# An antibody against the N-terminal strand of a dynein light chain

A leucine on a short strand near the target's N-terminus is the landmark of this site. The antibody meets it in two ways, packing against its side chain and hydrogen bonding to its backbone. The target is a dynein light chain from Plagiorchiida, possibly one domain of the full protein, and the binder is an antibody Fv.

Target sequence: MPAPVLQKTDMSQDLTKEATKRIQELMDQLKDPQRVGLQLKQEFDKVHGRAWHCVVGRDFHSFISYEKGTFLDVACGDYNFILFKSGSA

Starting design: VH: QVQLQESGPGLVKPSETLSVTCTVSGGSINSLDYYWGWIRQPPGKGLEWIGSIIVGVIEYYNPSLKSRVTISVDTSKNQFSLKLSSVTAADTAVYYCARLDLSMLSSDPPPSKESKYHWGQGTLVTVSS VL: DIQMTQSPSTLSASVGDSVTITCRASQSISSKLAWYQQKPGKAPKLLIYKASTLDSGVPSRFSGSGSGTEFTLTISSLQPDDFATYYCQQLYSGLWTFGQGTKLEIK

Predicted structure:
Amino acid sequence: MPAPVLQKTDMSQDLTKEATKRIQELMDQLKDPQRVGLQLKQEFDKVHGRAWHCVVGRDFHSFISYEKGTFLDVACGDYNFILFKSGSA
Amino acid sequence: QVQLQESGPGLVKPSETLSVTCTVSGGSINSLDYYWGWIRQPPGKGLEWIGSIIVGVIEYYNPSLKSRVTISVDTSKNQFSLKLSSVTAADTAVYYCARLDLSMLSSDPPPSKESKYHWGQGTLVTVSS
Amino acid sequence: DIQMTQSPSTLSASVGDSVTITCRASQSISSKLAWYQQKPGKAPKLLIYKASTLDSGVPSRFSGSGSGTEFTLTISSLQPDDFATYYCQQLYSGLWTFGQGTKLEIK
């Protein structure tokens, strides 16, 4: 699989590194972007608290309100992964 | 107003390690908004990407050079450096450091009055006995 | 590795001409391609990114098009200042390879 290319984030360095590395590992292991997105969201909920969301696809625009410091936009090949945490409301 | 300036040894002997440092002013290298990269150009030849980093997050290297290349960071001096080991005459080149704005990769980049890609002026390193 | 092949290697044209430079990728890179201009003794300058978006301050006579594997840089109404070498670069794989360059010479 192609290496992930960070396109935008407001996460901390440590969280960005964790998320980017995990996307790469899951894409290499599962090779199925749909399954990667689901598993990534589930792992982040478990480790970093609810509620995380992951949008994965090829050709989309997104406009998302997210909790400050939780947004990540990473491309891996033709697939974009948007990871973020929604607020408590 | 960001400025990048390379400094290097000018001359390196074969089999030794080539080291070039990029000093950045007008912005922090410890930002998640930029890739910081090294590109080289042998005299009279084309551009070759060496490697790029986001500090503390990502390090990518040209596969043909990966076994010999390291990019290191000194955030206290706002510098990043290239080390290339076991050099030969084929490593003689102008070495450029550069900053690539992540918004250059974005689907909907915000308008900007500033270029998305900034280069240093380059420094020649010659590998010779 | 994604290989980037430019054509032609050298191009001769007159002031006022329109010219087209082609860049071909060894596999699809979507629209993740940049074009650079380099004059002798100087660092490259970004012209276009994402295949067709002009960088800040680049004259509108420069344009880019393409997606997938085939991309073009077009310079309309050539000026003397446009005599330079042009490079494409893929930004798709994280391993950002350049094309070999196209030298634009004024007749």

HC and LC mark residues of the antibody's heavy and light chains, and residues without either prefix belong to the target. Numbering runs sequentially along each chain and follows no antibody scheme. All structures here are computed, and every effect on binding is an estimate drawn from them that no experiment has checked.

The leucine is L6, part of a strand running from V5 to T9. The loop residues P2, A3 and P4 lead into it, and a helix carrying Q13, T16, K17 and T20 follows. In the starting design, CDR-H1 and CDR-H2 span the strand and helix, CDR-H3 contacts the strand and H61, and CDR-L3 reaches the loop at G77 and D78. Each candidate is built from the working design, the best one so far, and compared with it.

## CDR-H1 at the helix

The first candidate carries HC N30→V, and predicted affinity is essentially unchanged. The asparagine hydrogen bonds to target Q13, whereas valine has no polar side-chain group and only grazes that residue. The bond therefore seems to contribute little, perhaps because water can satisfy these amides about as well as they satisfy each other. The working design keeps HC N30.

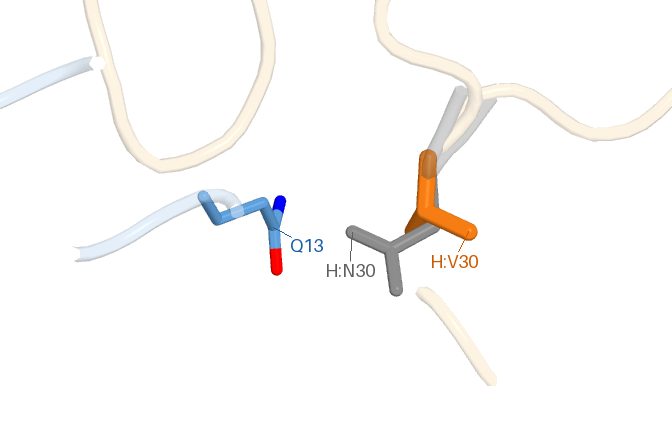
HC N30→V beside target Q13, with the old side chain in gray, the new one in orange and target residues in blue. Dashes in these pictures mark polar contacts in a single prediction; the text follows the consensus of the predictions, so the two can differ.

## CDR-H3 along the strand

With HC L102→F, computed binding goes down. Leucine at this CDR-H3 position packs against target L6 and Q7, and phenylalanine does the same, while HC Y60 loses its packing on P4. A rigid ring may fit this stretch of strand less comfortably than an aliphatic chain, although the contacts alone do not establish that. The leucine stays.

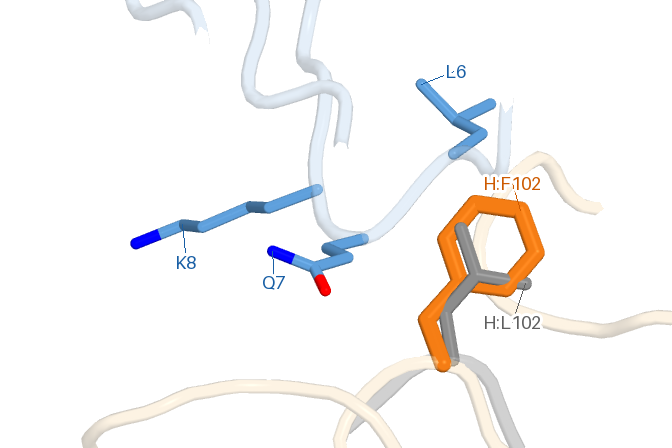
HC L102→F with target L6, Q7 and K8.

The next candidate combines HC L102→S with HC D108→A, and the modelled interface deteriorates. Serine trades the packing on L6 and Q7 for a hydrogen bond to the Q7 backbone. Alanine makes no stable contact where the aspartate both packed against H61 and hydrogen bonded to it. HC L105 also loses Q7, while LC S93 gains contact with P2. Either truncation could account for the decline, and neither is adopted.

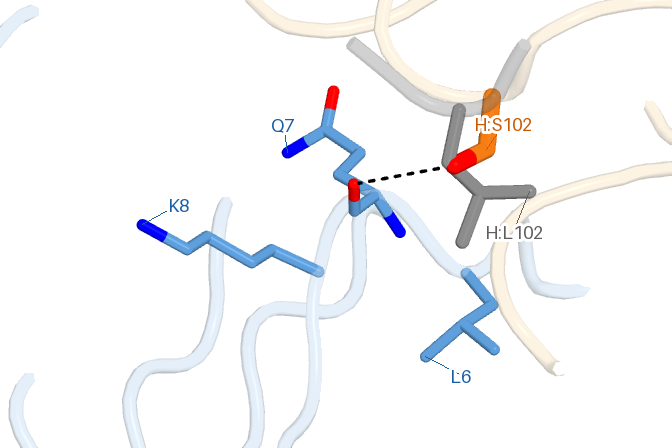
HC L102→S with target L6, Q7 and K8.

HC L102→M is predicted to be helpful. Methionine packs against the same L6 and Q7 as leucine, so the identity of its partners does not explain the gain. A plausible reading is that an unbranched, flexible hydrophobic chain settles more closely along the strand. HC Y60 again loses P4, which suggests that this loss alone was not the trouble with phenylalanine. HC M102 enters the working design.

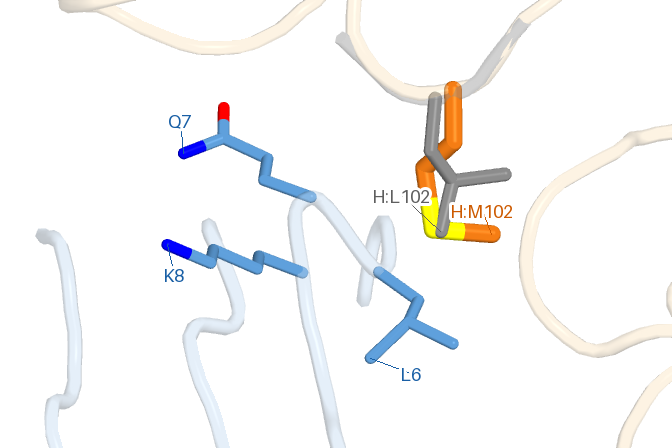
HC L102→M with target L6, Q7 and K8.

Further along the loop comes HC S106→R, and predicted affinity increases. Serine only brushes Q7, but arginine is long enough to lie against both Q7 and K8. Other packing appears as well: HC I58 on T20, HC Y60 on P4 and HC L105 on V5. The arginine brings a positive charge close to that of K8, which would normally be a cost, so the added packing apparently outweighs any repulsion. HC R106 is carried forward.

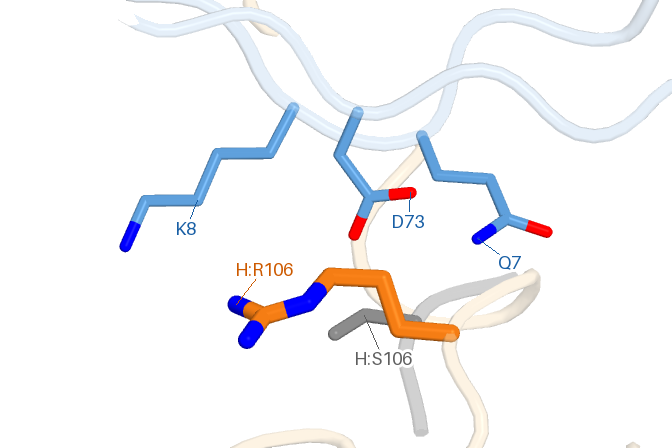
HC S106→R with target Q7, K8 and D73.

## CDR-H1 at the backbone of L6

HC Y35→V is expected to hurt badly. The tyrosine hydrogen bonds to the backbone of target L6, while the much shorter valine keeps no lasting contact with the target. The antibody shifts its pose: HC L32 leaves T9 and Q13 for T16 and K17, HC N30 bonds to K17, and HC I54 comes off L6. Because valine removes both the ring and the hydroxyl, this candidate cannot tell us which matters more. It is set aside.

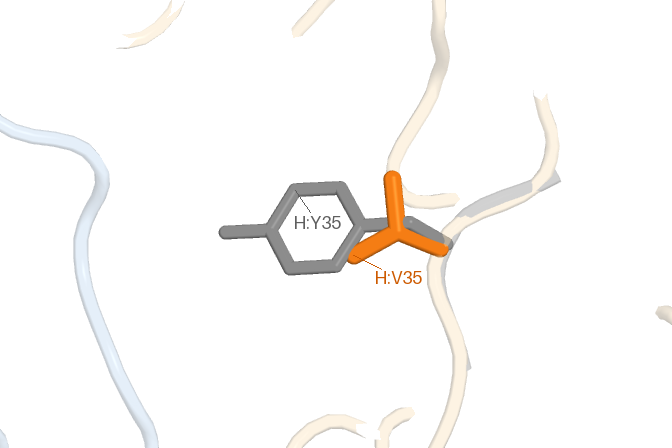
HC Y35→V, with the old binder laid onto the new pose and no target residue close enough to be drawn.

With HC Y35→F, computed binding also goes down sharply. Phenylalanine keeps the ring and packs on A3, but it cannot make the bond to L6, and the pose moves again. HC L32 loses T9 and picks up T16, HC I54 loses L6, and HC N30 forms new bonds to Q13 and K17 as the backbone of HC V55 lets go of Q13. Since the two side chains differ only by a hydroxyl, that group very likely holds the antibody in register with the strand. HC Y35 is retained.

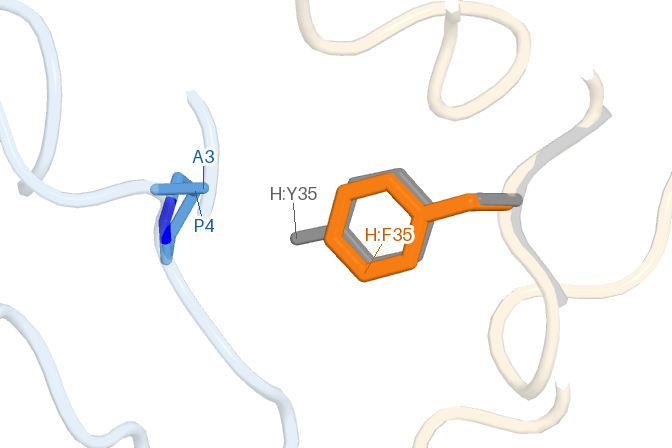
HC Y35→F near target A3 and P4, with the old binder laid onto the new pose.

## CDR-H3 beside Q7 and K8

The mutation HC R106→G is predicted to be harmful. Glycine has no side chain to lay against Q7 and K8, and is left with a glancing contact to Q7. HC L105 loses V5, LC Y92 loses P2, and the backbone hydrogen bond between LC G94 and A3 disappears, although LC K32 gains a bond to Q7. Relieving the like-charge contact with K8 evidently does not repay the lost packing, and glycine may also loosen the loop. The arginine remains.

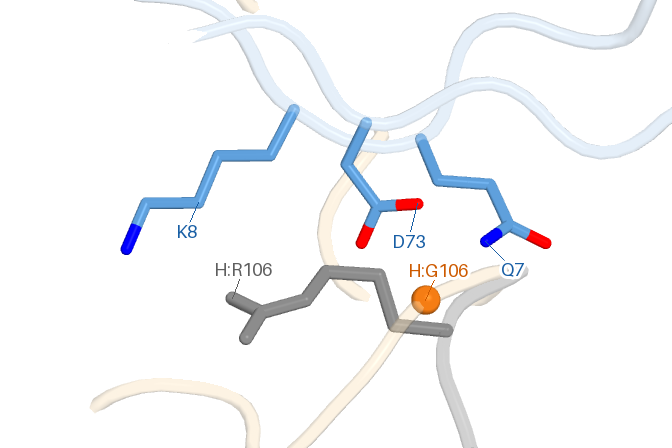
HC R106→G with target Q7, K8 and D73.

## CDR-H2 between strand and helix

When HC I54→V and HC I58→L are made together, the modelled interface improves. Valine is one carbon smaller than isoleucine and still packs on L6. Leucine at HC 58 touches L6 and T20 only lightly, where isoleucine packed on T20. Meanwhile HC Y35 adds packing against L6 to its hydrogen bond. The reshaped CDR-H2 may let that tyrosine sit closer, but the gain cannot be assigned to either mutation alone. Both join the working design, in which HC R106 now also forms a salt bridge with target D73.

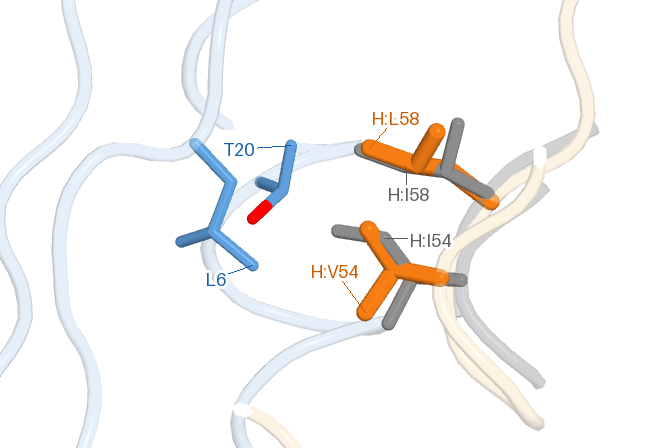
HC I54→V and HC I58→L with target L6 and T20.

## CDR-L3 and CDR-H3 around the N-terminal segment

On the light chain, LC S93→Y makes predicted affinity decrease. The serine rests lightly against P2, A3 and V5, and tyrosine makes firmer contact with P2. However, LC Y92 loses its own packing on P2, HC Y60 loses P4 and HC L105 loses V5. New contacts from HC L58 to T20 and from LC K32 to Q7 do not make up the difference. The large ring seems to gain its place at its neighbours' expense, and the serine is kept.

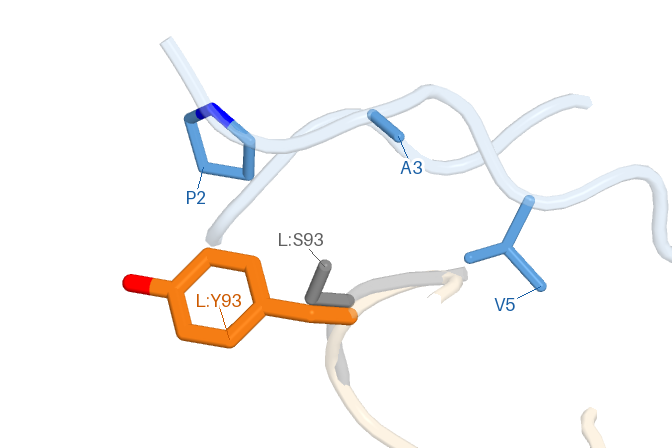
LC S93→Y with target P2, A3 and V5.

Pairing HC R106→E with LC S93→D is expected to hurt. Glutamate packs on K8 and forms a salt bridge with it, but gives up the arginine's packing on Q7 and its bridge to D73. The aspartate, like serine, only skims P2, A3 and V5. HC N30 loses Q13, HC L105 loses V5 and LC Y92 loses P2, while the HC L58 contact with T20 and the LC K32 bond to Q7 appear again. Either mutation may be responsible, but matching the charge of K8 is not enough to carry this pair, and both are dropped.

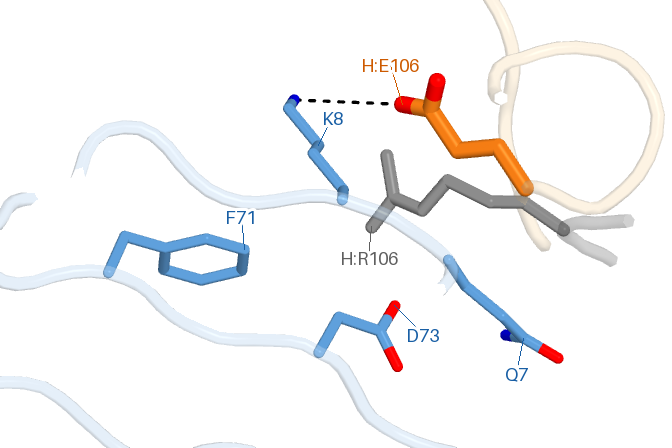
HC R106→E with target Q7, K8, F71 and D73.

For HC M102→I together with HC R106→T, computed binding goes down steeply. Isoleucine still packs on L6 and Q7, while threonine holds Q7 but reaches neither K8 nor D73. HC Y35 loses its packing on L6, and HC L105 loses Q7. Both new residues are shorter and branch at the beta carbon, which may limit how well the loop follows the strand. Their separate effects are unknown, and the working design is unchanged.

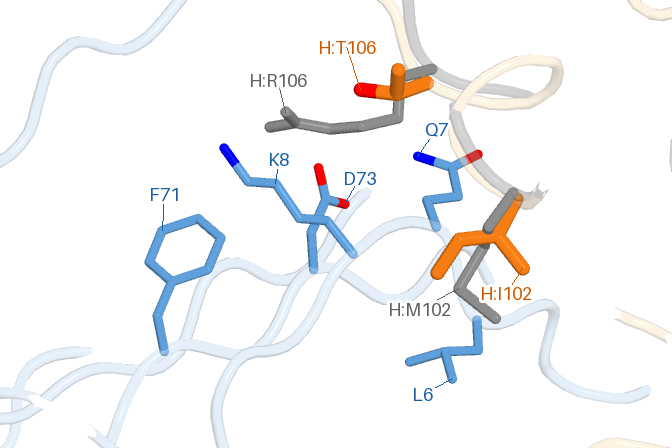
HC M102→I and HC R106→T with target L6, Q7, K8, F71 and D73.

The same positions receive HC M102→Y and HC R106→Y, and the modelled interface deteriorates severely. Methionine and arginine had covered L6, Q7 and K8, but with the tyrosines the antibody cannot be placed reliably, so there are no new contacts to interpret. Crowding by the rings is possible and would agree with the phenylalanine result at HC 102, though it remains a guess. Neither mutation is kept.

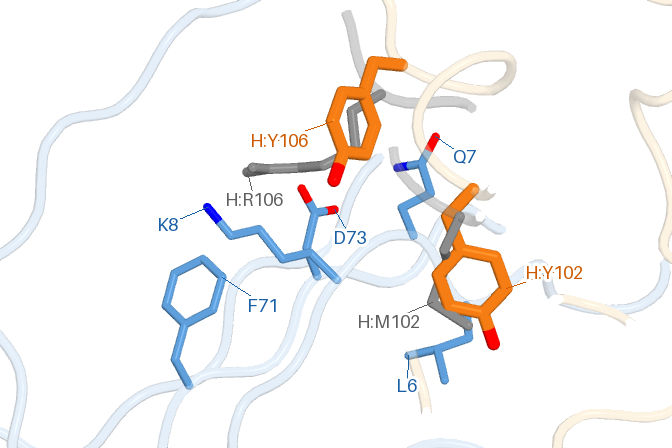
HC M102→Y and HC R106→Y with target L6, Q7, K8, F71 and D73.

## CDR-H3 from the H61 loop back to the strand

HC S107→T is predicted to be harmless, with no clear benefit. Serine makes only slight contact with target F60 and H61, and threonine adds an equally slight one with D59. The position appears peripheral enough to take an extra methyl group without consequence. The working design stays with serine.

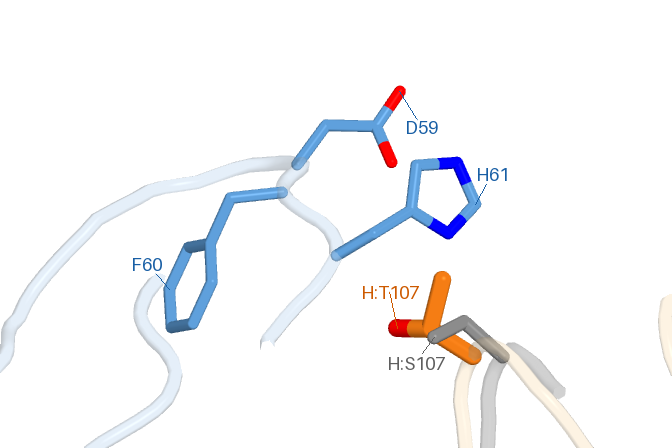
HC S107→T with target D59, F60 and H61.

After HC R106→Q, computed binding holds about level. Glutamine preserves the packing on Q7 and K8 and adds a hydrogen bond to the Q7 backbone. Being neutral, it loses both the salt bridge with D73 and the like-charge contact with K8. A positive charge thus seems dispensable here. What arginine and glutamine share, and serine and glycine lack, is the reach to pack on both strand residues. With no clear gain, HC R106 stays.

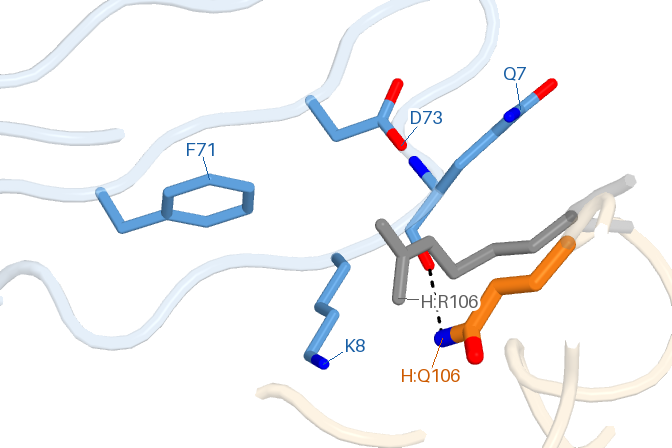
HC R106→Q with target Q7, K8, F71 and D73.

## CDR-L3 at the G77 and D78 loop

With LC Y92→N, predicted affinity decreases greatly. The tyrosine packs against P2, G77 and D78, and hydrogen bonds to both the backbone and side chain of D78. Asparagine is polar too, but it merely brushes V5 and G77. HC L105 loses V5 and LC G94 loses its backbone bond to A3, while HC L58 gains T20. A short polar group apparently cannot replace a ring that spans the N-terminus and this loop, so the mutation is rejected.

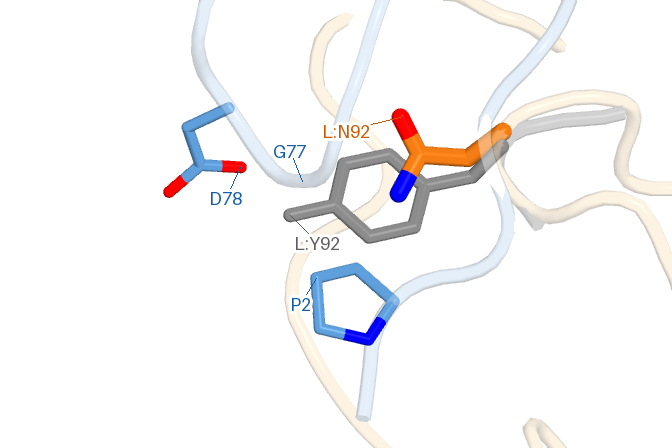
LC Y92→N with target P2, G77 and D78.

LC Y92→T is likewise predicted to be harmful. Threonine offers a hydroxyl but holds no persistent contact with the target, so the packing and the bonds to D78 are gone. HC Y60 also loses P4, HC L105 loses V5 and LC G94 loses A3. The contacts do not explain why the penalty is milder than with asparagine. Both results suggest that the tyrosine helps steady the target's N-terminus as well as binding D78, and it is retained.

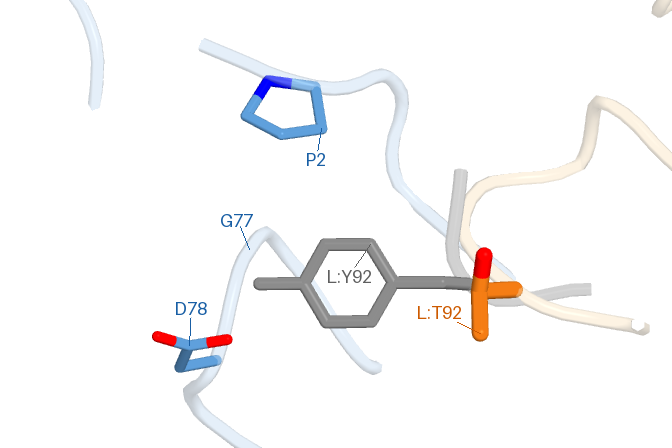
LC Y92→T with target P2, G77 and D78.

## The whole interface

The best design overall carries HC I54→V, HC I58→L, HC L102→M and HC S106→R, with the light chain unchanged. Its predicted binding is far better than that of the starting design, and its interface is modelled with confidence.

Final design: VH: QVQLQESGPGLVKPSETLSVTCTVSGGSINSLDYYWGWIRQPPGKGLEWIGSIVVGVLEYYNPSLKSRVTISVDTSKNQFSLKLSSVTAADTAVYYCARLDMSMLRSDPPPSKESKYHWGQGTLVTVSS VL: DIQMTQSPSTLSASVGDSVTITCRASQSISSKLAWYQQKPGKAPKLLIYKASTLDSGVPSRFSGSGSGTEFTLTISSLQPDDFATYYCQQLYSGLWTFGQGTKLEIK

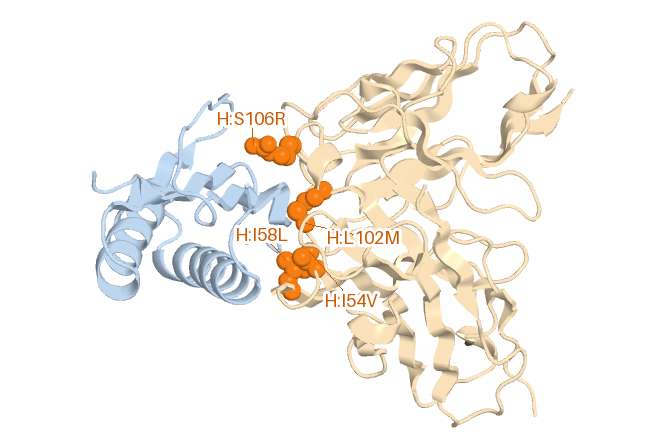
The final complex, with the target in pale blue, the binder in pale orange and the side chains that differ from the start as orange spheres.

The predictions favor a tyrosine on each chain as the anchors. HC Y35 needs its hydroxyl for the L6 backbone, and LC Y92 needs the reach to pack on P2 and G77 while bonding to D78. Along the strand, they favor flexible side chains: methionine at HC 102 against L6 and Q7, and arginine or glutamine at HC 106 against Q7 and K8. In CDR-H2, HC V54 and HC L58 are favored as a pair. HC L32, V55, V57, Y60, L105 and D108, along with LC G94, also contact the target, but none is varied on its own.

HC 30 and HC 107 tolerate the small changes tried. The predictions argue against replacing either anchor tyrosine, placing a ring at HC 102 or LC 93, shortening HC 106, or making both HC 102 and HC 106 beta-branched. Above all, they favor a binder that follows the target's N-terminal strand closely and keeps its hydrogen bond to the backbone of L6.